The target was a bacterial ribitol-5-phosphate cytidylyltransferase.

Target sequence: MVTALVLSGGSGTRMGMDIPKQYIKVNGRTVISYCLERFFAHIMVDAVQIVADEVWREMILETVKHLCQTVDKGALDGNMSESDTAYRESVGKFRGFSAPGRTRQHSILNGLNDIRKYAGDSDYVLVHDAARPFVSFSLIAECIEAVKGHDGVLPALPMKDTVYISGDDMRVSSLLDRSRIFAGQAPELFVLGKYYEANRALLPDSIFKINGSTEPAVMAGMDIAMIPGDERNFKITTAADLERFREIVQKGRCMI

Starting minibinder sequence: GVEKVIGQVKGTIYRILSMFIALKFALGRVEDIVKNKEEYSKEEYLEETNFQIDQMKVIVEEIEENIEKLKRLIEELREEVKKAAENS

Here is the predicted structure of the unmutated complex.
């Protein structure tokens, strides 16, 4: 069983905007709706759990209901087969909301607690950012395929520019071998039980110092396979990223 | 071996099925816009429907690419099955 854990519980820090980036609308759709569509449509994703602040849950729920209604409107006149029932089950995979934590990693642990109510330790969790709208069907499938024989999968991009280390004085102190340095991307796939224990081991305080979803897995000695990431699967973190998102959506060329 | 190619065939089938579901989602959004066209200006109506239609075209292109991949994998499966029979 594969559960997508979609993280939409961030503080909503944005470029002076009142609305968190994942809830901004472009062409009548919120940013979060783009990745949700992908997870709900993906046949290899069995369930969707969403970390979200209570104030946004109604908006997200309307998005999920709209996706389900769209699928139901496609039903044929008069004849519903067993394949139609299985199709409707795939879009009905929403399992509910989880409370956001103090940090992104604390929100992940809250999501894992809720997922463990319906999924087993040998099942998988696919951790994703709501601010990454252009996750592809292929990247999701590659994560799931690559986990066999491992404890998790990290999509990553190679560094293209020379990377330097600086001390506290903002001076170049040393070089890094960029050929061995990669930038991680969501979605990240983990064996649920091992990943849950890795995060729980960081309580009460160490979990608040985690910067990336795969850090707890590495610290726990989990076997994480790396796969190629996708440059189009960018995270919206700046005003420039938001404008890039708007341009792609307005041109109508959103790769799936 | 045979098991690896079977896995690749299954994975490609699953990607195609997911893409058809996404295609139905895009069509449903067109249907909603058409049903509610009085809520749009003429420019908004055309822009939003054209966006969804362009998405449908992209999805169909991806399906076609994966169907071609599936054809190659089916031939590979035939060869692997033949090898397994000859080695037993």
């Amino acid at each position: 069983m594969v559960t997508a854990l979609v993280l939409s519980g961030g503080s909503g820090t944005r470029m002076g905007m009142d609305i968190p980036k994942q809830y901004i609308k472009v062409n009548g759709r919120t940013v979060i709706s783009y990745c949700l569509e992908r997870f709900f449509a993906h046949i290899m994703v069995d369930a969707v759990q969403i970390v979200a602040d209570e104030v946004w849950r109604e908006m997200i729920l309307e998005t999920v209901k709209h996706l389900c209604q769209t699928v139901d409107k496609g039903a044929l006149d008069g004849n519903m087969s067993e394949s139609d029932t299985a199709y409707r089950e795939s879009v009905g995979k929403f399992r509910g909301f989880s409370a956001p934590g103090r940090t992104r990693q604390h929100s992940i642990l809250n999501g894992l607690n809720d997922i463990r109510k319906y999924a087993g330790d040998s099942d998988y969790v696919l951790v994703h950012d709501a601010a990454r709208p252009f996750v592809s069907f292929s990247l999701i499938a590659e994560c799931i395929e690559a986990v066999k024989g491992h404890d998790g999968v990290l999509p990553a991009l190679p560094m293209k520019d020379t990377v330097y280390i600086s001390g506290d004085d903002m001076r170049v102190s040393s070089l890094l071998d960029r050929s061995r340095i990669f930038a991680g991307q969501a979605p990240e796939l983990f064996v649920l039980g091992k990943y849950y224990e890795a995060n729980r081991a960081l309580l009460p305080d160490s979990i608040f110092k985690i910067n990336g979803s795969t850090e707890p897995a590495v610290m726990a000695g989990m076997d994480i396979a790396m796969i190629p990431g996708d440059e189009r699967n960018f995270k919206i973190t700046t005003a420039a990223d938001l404008e890039r998102f708007r341009e792609i959506v307005q041109k109508g060329r959103c790769m799936i | 071996g045979v098991e690896k190619v079977i896995g690749q065939v299954k994975g490609t089938i699953y990607r195609i099925l997911s893409m058809f579901i996404a295609l139905k989602f895009a069509l449903g959004r067109v249907e909603d816009i058409v049903k509610n066209k009085e809520e749009y200006s003429k420019e908004e109506y055309l822009e939003e429907t054209n966006f969804q239609i362009d998405q449908m075209k992209v999805i169909v292109e991806e399906i076609e690419e994966n169907i071609e991949k599936l054809k190659r994998l089916i031939e590979e499966l035939r060869e692997e099955v033949k090898k397994a029979a000859e080695n037993s």

Every binding outcome here was computed from the interface of a predicted structure, and nothing was measured.

## Step 1: V58W and E62V

We begin on the binder's second helix, with the replacements V58W and E62V. V58 had rested against the target's R253, and E62 against its I256.

Computed binding went down, so the starting design remained the incumbent. The variant could not be placed reliably on the target, which left no contacts to explain the result.

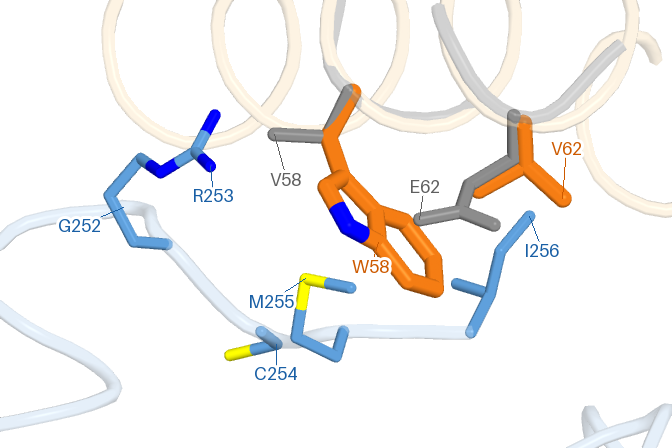
V58W and E62V are laid onto the earlier design's pose beside target residues G252 to I256, with old side chains gray, new ones orange and the target's residues blue. Only one of the repeated predictions is pictured each time, with dashes for its possible hydrogen bonds; the description keeps to bonds found in a majority of the models.

## Step 2: A22L

Next came A22L on the first helix, where the small alanine had touched only the target's F137.

This was predicted to improve binding, and the variant became the incumbent. Leucine kept F137 and also reached target E37 and A41, although binder Q55 stopped packing against target C254. In these surroundings, the larger side chain probably filled spare room.

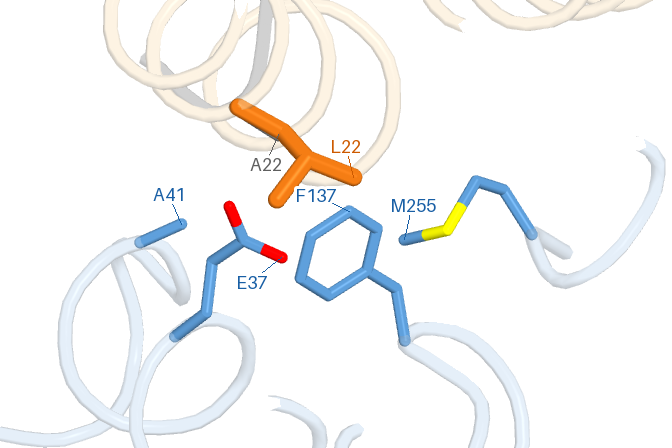
A22L is shown with target E37, A41 and F137.

## Step 3: F25W, E31D and E61W

This step combined F25W, E31D and E61W. F25 had lain against target F40, A41, L67 and Y87, E31 had grazed target T70, and E61 had formed a salt bridge with target R253.

The combination was predicted to be damaging and was dropped. W25 met a broad target patch including E37, C68 and S90, but W61 found no stable partner, and binder F51 lost target N27. The missing salt bridge or the bulk at position 25 may have contributed.

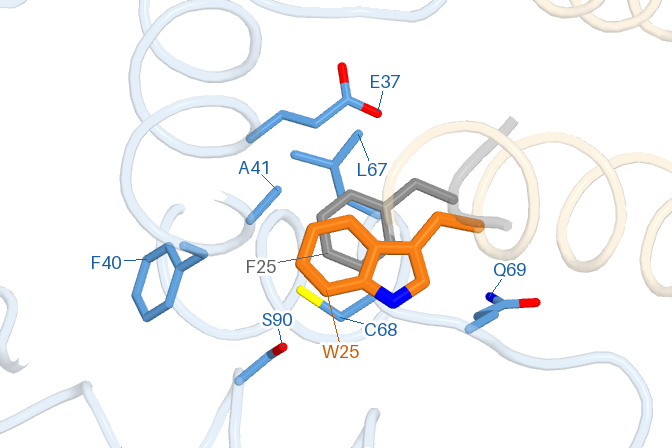
F25W appears among target E37, F40, A41, L67, C68 and S90.

## Step 4: I21L, F51Y and I59W

Here I21L, F51Y and I59W arrived together. I21 had touched target A41, F51 had touched target N27 and V249, and I59 had lacked a consistent contact.

Computed binding fell, and the incumbent stayed. L21 kept A41, Y51 kept N27 and hydrogen-bonded to the V249 backbone, and W59 reached target I256. Binder M19, however, lost target F137, so the added bulk may have disturbed existing packing.

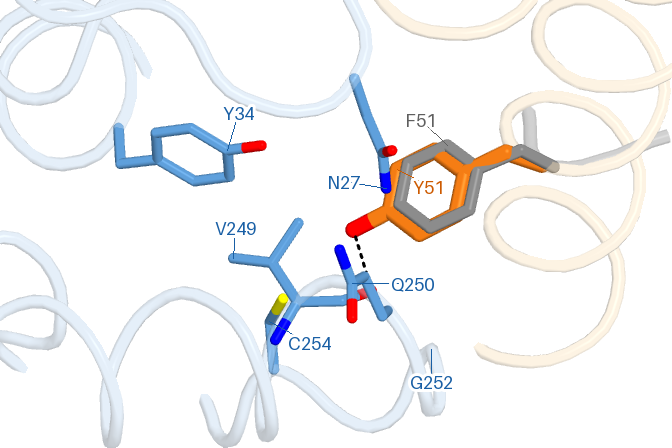
F51Y is shown near target N27, Y34, V249 and C254.

## Step 5: E48Y

The single replacement E48Y changed a second-helix glutamate that had only brushed the target's N27.

Computed binding went up, and Y48 was carried forward. The tyrosine lay against target loop residues N27 and G28. Nearby, binder F51 gained target G252 and C254, and binder Q55 regained its packing with C254. The ring plausibly offered the loop a broader surface and helped seat the helix.

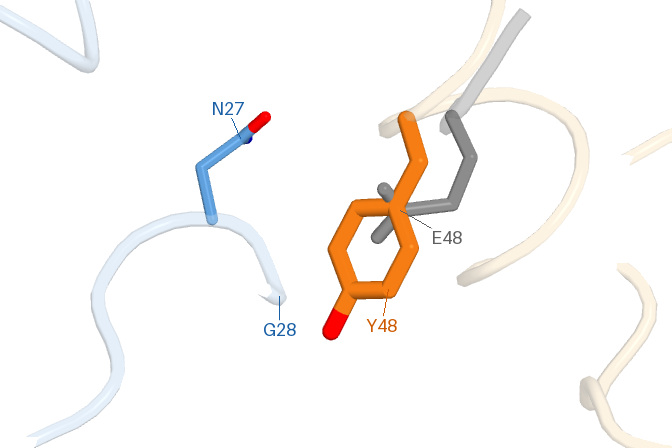
E48Y is drawn beside target N27 and G28.

## Step 6: R29E, Q55F and E61L

Now consider R29E, Q55F and E61L. The binder's R29 had formed a salt bridge with target E37 while lying against the target's own, like-charged R29. Q55 had packed against target C254 and hydrogen-bonded to its backbone, and E61 had paired with target R253.

Together they were predicted to impair binding, and none was kept. E29 hydrogen-bonded to target H66, F55 touched target I256, and L61 made no lasting contact. Giving up the salt bridges and the backbone bond probably outweighed any relief from charge repulsion.

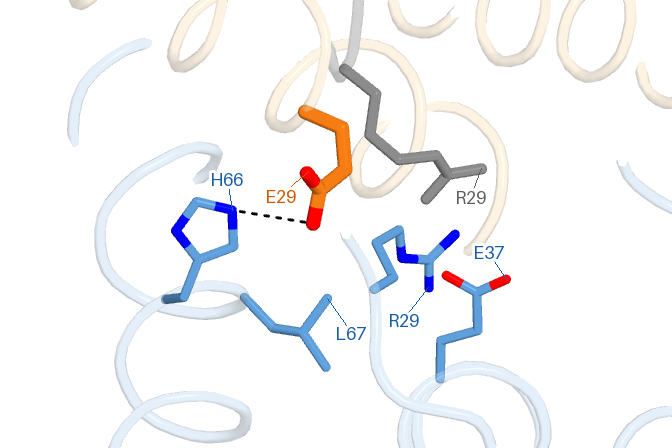
Binder replacement R29E is shown with target R29, E37, H66 and L67.

## Step 7: E62M

E62M exchanged a glutamate that had leaned on the target's I256 for an uncharged, flexible methionine.

The replacement was predicted to be damaging, so E62 stayed. Methionine touched the same I256, and the contacts did not explain the difference.

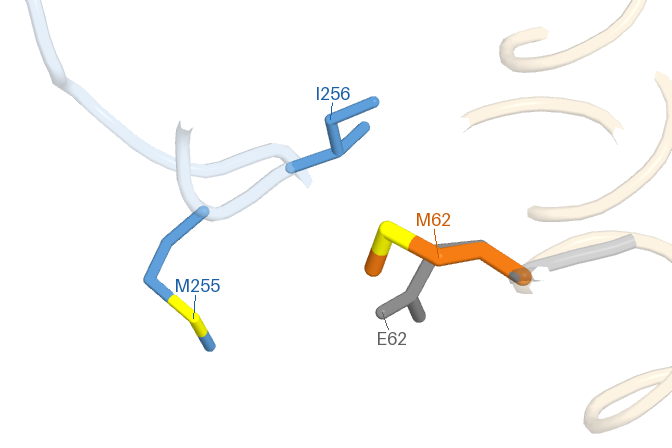
E62M appears next to target M255 and I256.

## Step 8: Q55W

Q55W put a large aromatic ring in place of the glutamine that had touched target C254 and bonded to its backbone.

Computed binding was about the same, and the incumbent stood. Tryptophan spread across target C254, M255 and I256, but the hydrogen bond vanished, and binder V58 and E61 both lost target R253. Gains and losses seemed to cancel.

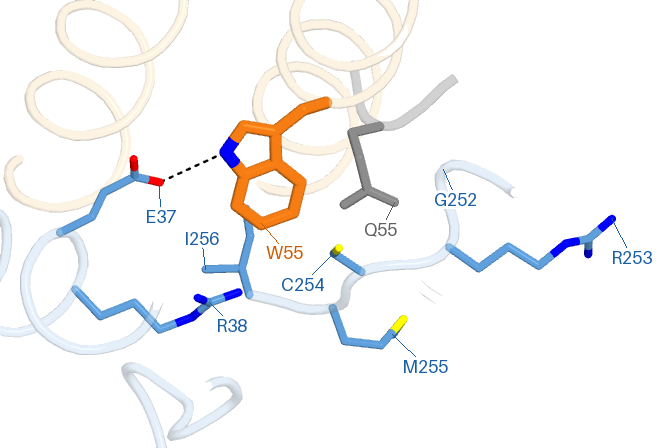
Q55W is shown with target E37, R38 and G252 to I256.

## Step 9: E62P

With E62P, proline replaced the second-helix glutamate that rested on target I256.

Computed binding dropped, and the variant was set aside. Proline still touched I256, but binder V58 and E61 lost hold of target R253. Lacking the backbone hydrogen that helices use for bonding, proline may have distorted this stretch.

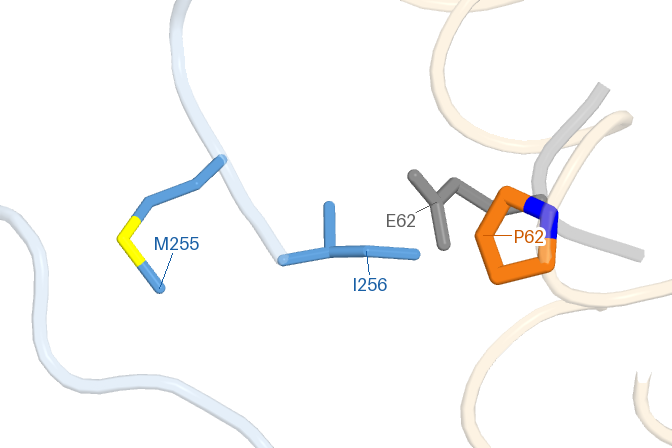
E62P is drawn beside target M255 and I256.

## Step 10: L22I

Back on the first helix, L22I altered a leucine that by then contacted target E37, A41, F137 and I256.

The replacement was predicted to be tolerated, without a clear gain, and the incumbent kept leucine. Isoleucine retained those partners and added target R38, while binder E62 gained target M255 and a hydrogen bond to the I256 backbone. The site apparently cared little about where the side chain branched.

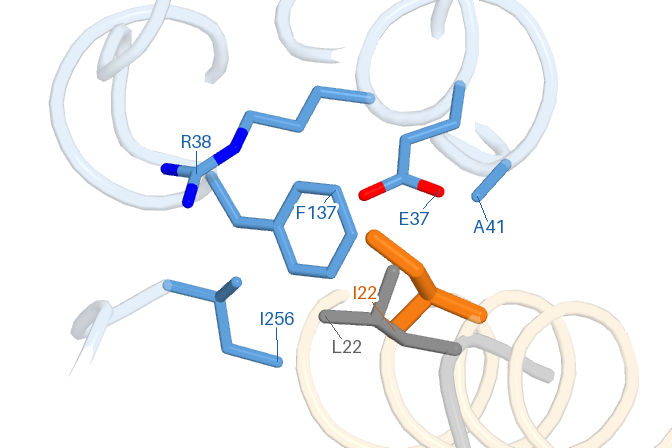
L22I appears among target E37, R38, A41, F137 and I256.

## Step 11: Y14H

Y14H swapped one ring for another where tyrosine had covered the target's I43 and M44.

Computed binding hardly moved, and Y14 remained. Histidine covered the same loop residues, suggesting that a flat ring was enough there.

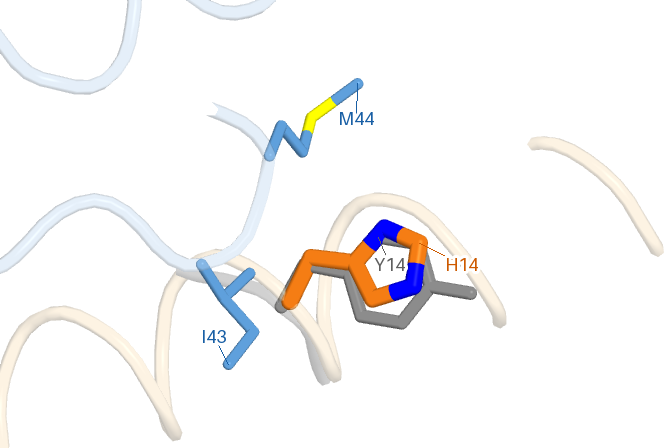
Y14H is shown against target I43 and M44.

## Step 12: M19A and Y48L

This step paired M19A with Y48L. M19 had nestled against target F137 and I256, and Y48 against target N27 and G28.

The pair was predicted to impair binding and was discarded. Both new residues only skimmed those partners, and binder F51 and V58 lost contacts along target G252 to C254. Smaller side chains probably loosened the packing, though neither replacement was tested alone.

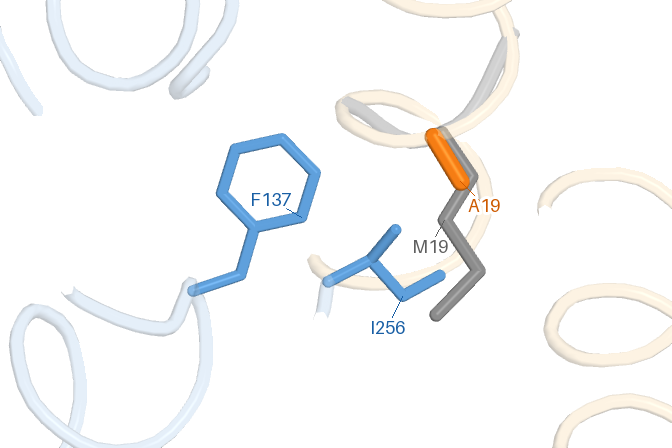
M19A is drawn with target F137 and I256.

## Step 13: R15T, L22A and F25M

R15T, L22A and F25M all fell on the first helix. R15 had hydrogen-bonded to target S138. L22 had touched target E37, A41, F137 and I256, and F25 had touched target F40, A41, L67 and V71.

The set was predicted to be advantageous, giving a new incumbent. T15 packed against target F137 and S138, A22 kept only F137, and M25 met target E37, A41, L67, T70 and V71. Notice that this undid step 2. Perhaps flexible methionine and compact threonine made leucine's reach unnecessary, but their contributions could not be separated. Binder K10 also ended up near the like-charged target K148.

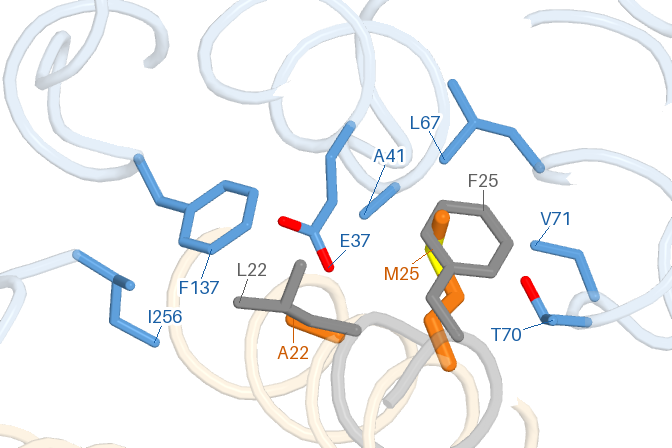
F25M and L22A are shown with target E37, A41, L67, T70, V71 and F137.

## Step 14: K10R and Q52E

K10R and Q52E changed one position on each helix. K10 had sat close to target K148, and Q52 had made only glancing contact with target R29.

Computed binding rose, and both replacements were kept. R10 formed a salt bridge with target E145, though still near K148, and E52 formed one with target R29. This charge pairing likely outweighed the packing lost elsewhere, including that of binder M25 with target T70 and V71.

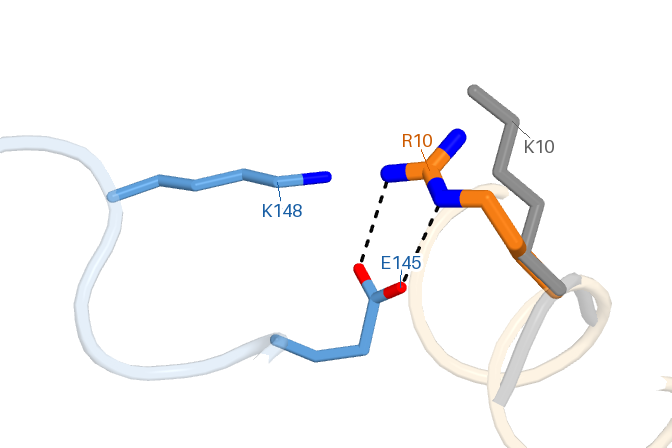
K10R appears beside target E145 and K148.

## What this target wanted

The design from step 14 was the best overall, with far better predicted binding than the start and a confidently modelled interface. It carried K10R, R15T, F25M, E48Y and Q52E.

Final sequence: GVEKVIGQVRGTIYTILSMFIALKMALGRVEDIVKNKEEYSKEEYLEYTNFEIDQMKVIVEEIEENIEKLKRLIEELREEVKKAAENS

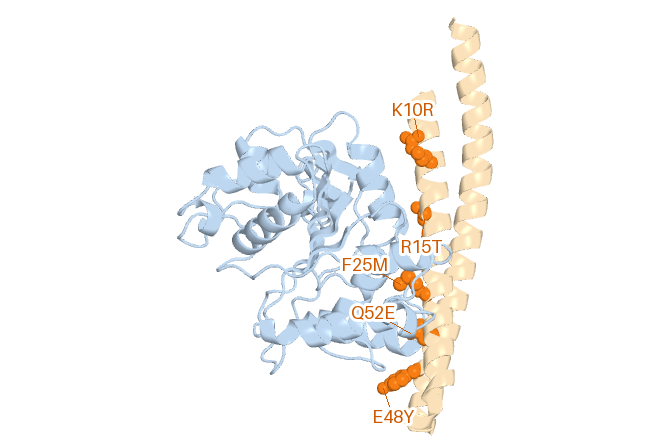
The whole final complex is shown with the target pale blue, the binder pale orange and side chains that differ from the start as orange spheres.

On the binder's first helix, the predictions favored a largely nonpolar face. A ring at position 14 covered target I43 and M44, while binder T15, S18, M19 and A22 gathered around target F137, and binder I21 and M25 covered target A41. Position 22 depended on context: leucine or isoleucine suited it alongside binder R15 and F25, whereas alanine served alongside T15 and M25.

On the second helix, they favored tyrosine at position 48 against target N27 and G28, with binder F51, Q55, V58, I59 and E62 lining the target's tail from V249 to I256. Around this packing, the preferred design paired opposite charges: binder R10, R29, D32, E52 and E61 with target E145, E37, K73, R29 and R253, respectively.

The predictions disfavored methionine or proline at binder position 62. They also went against combinations that trimmed binder positions 19 and 48, replaced its E61 with a hydrophobic residue, or put tryptophan at its positions 25, 58 or 59, although those cautions rested on grouped replacements.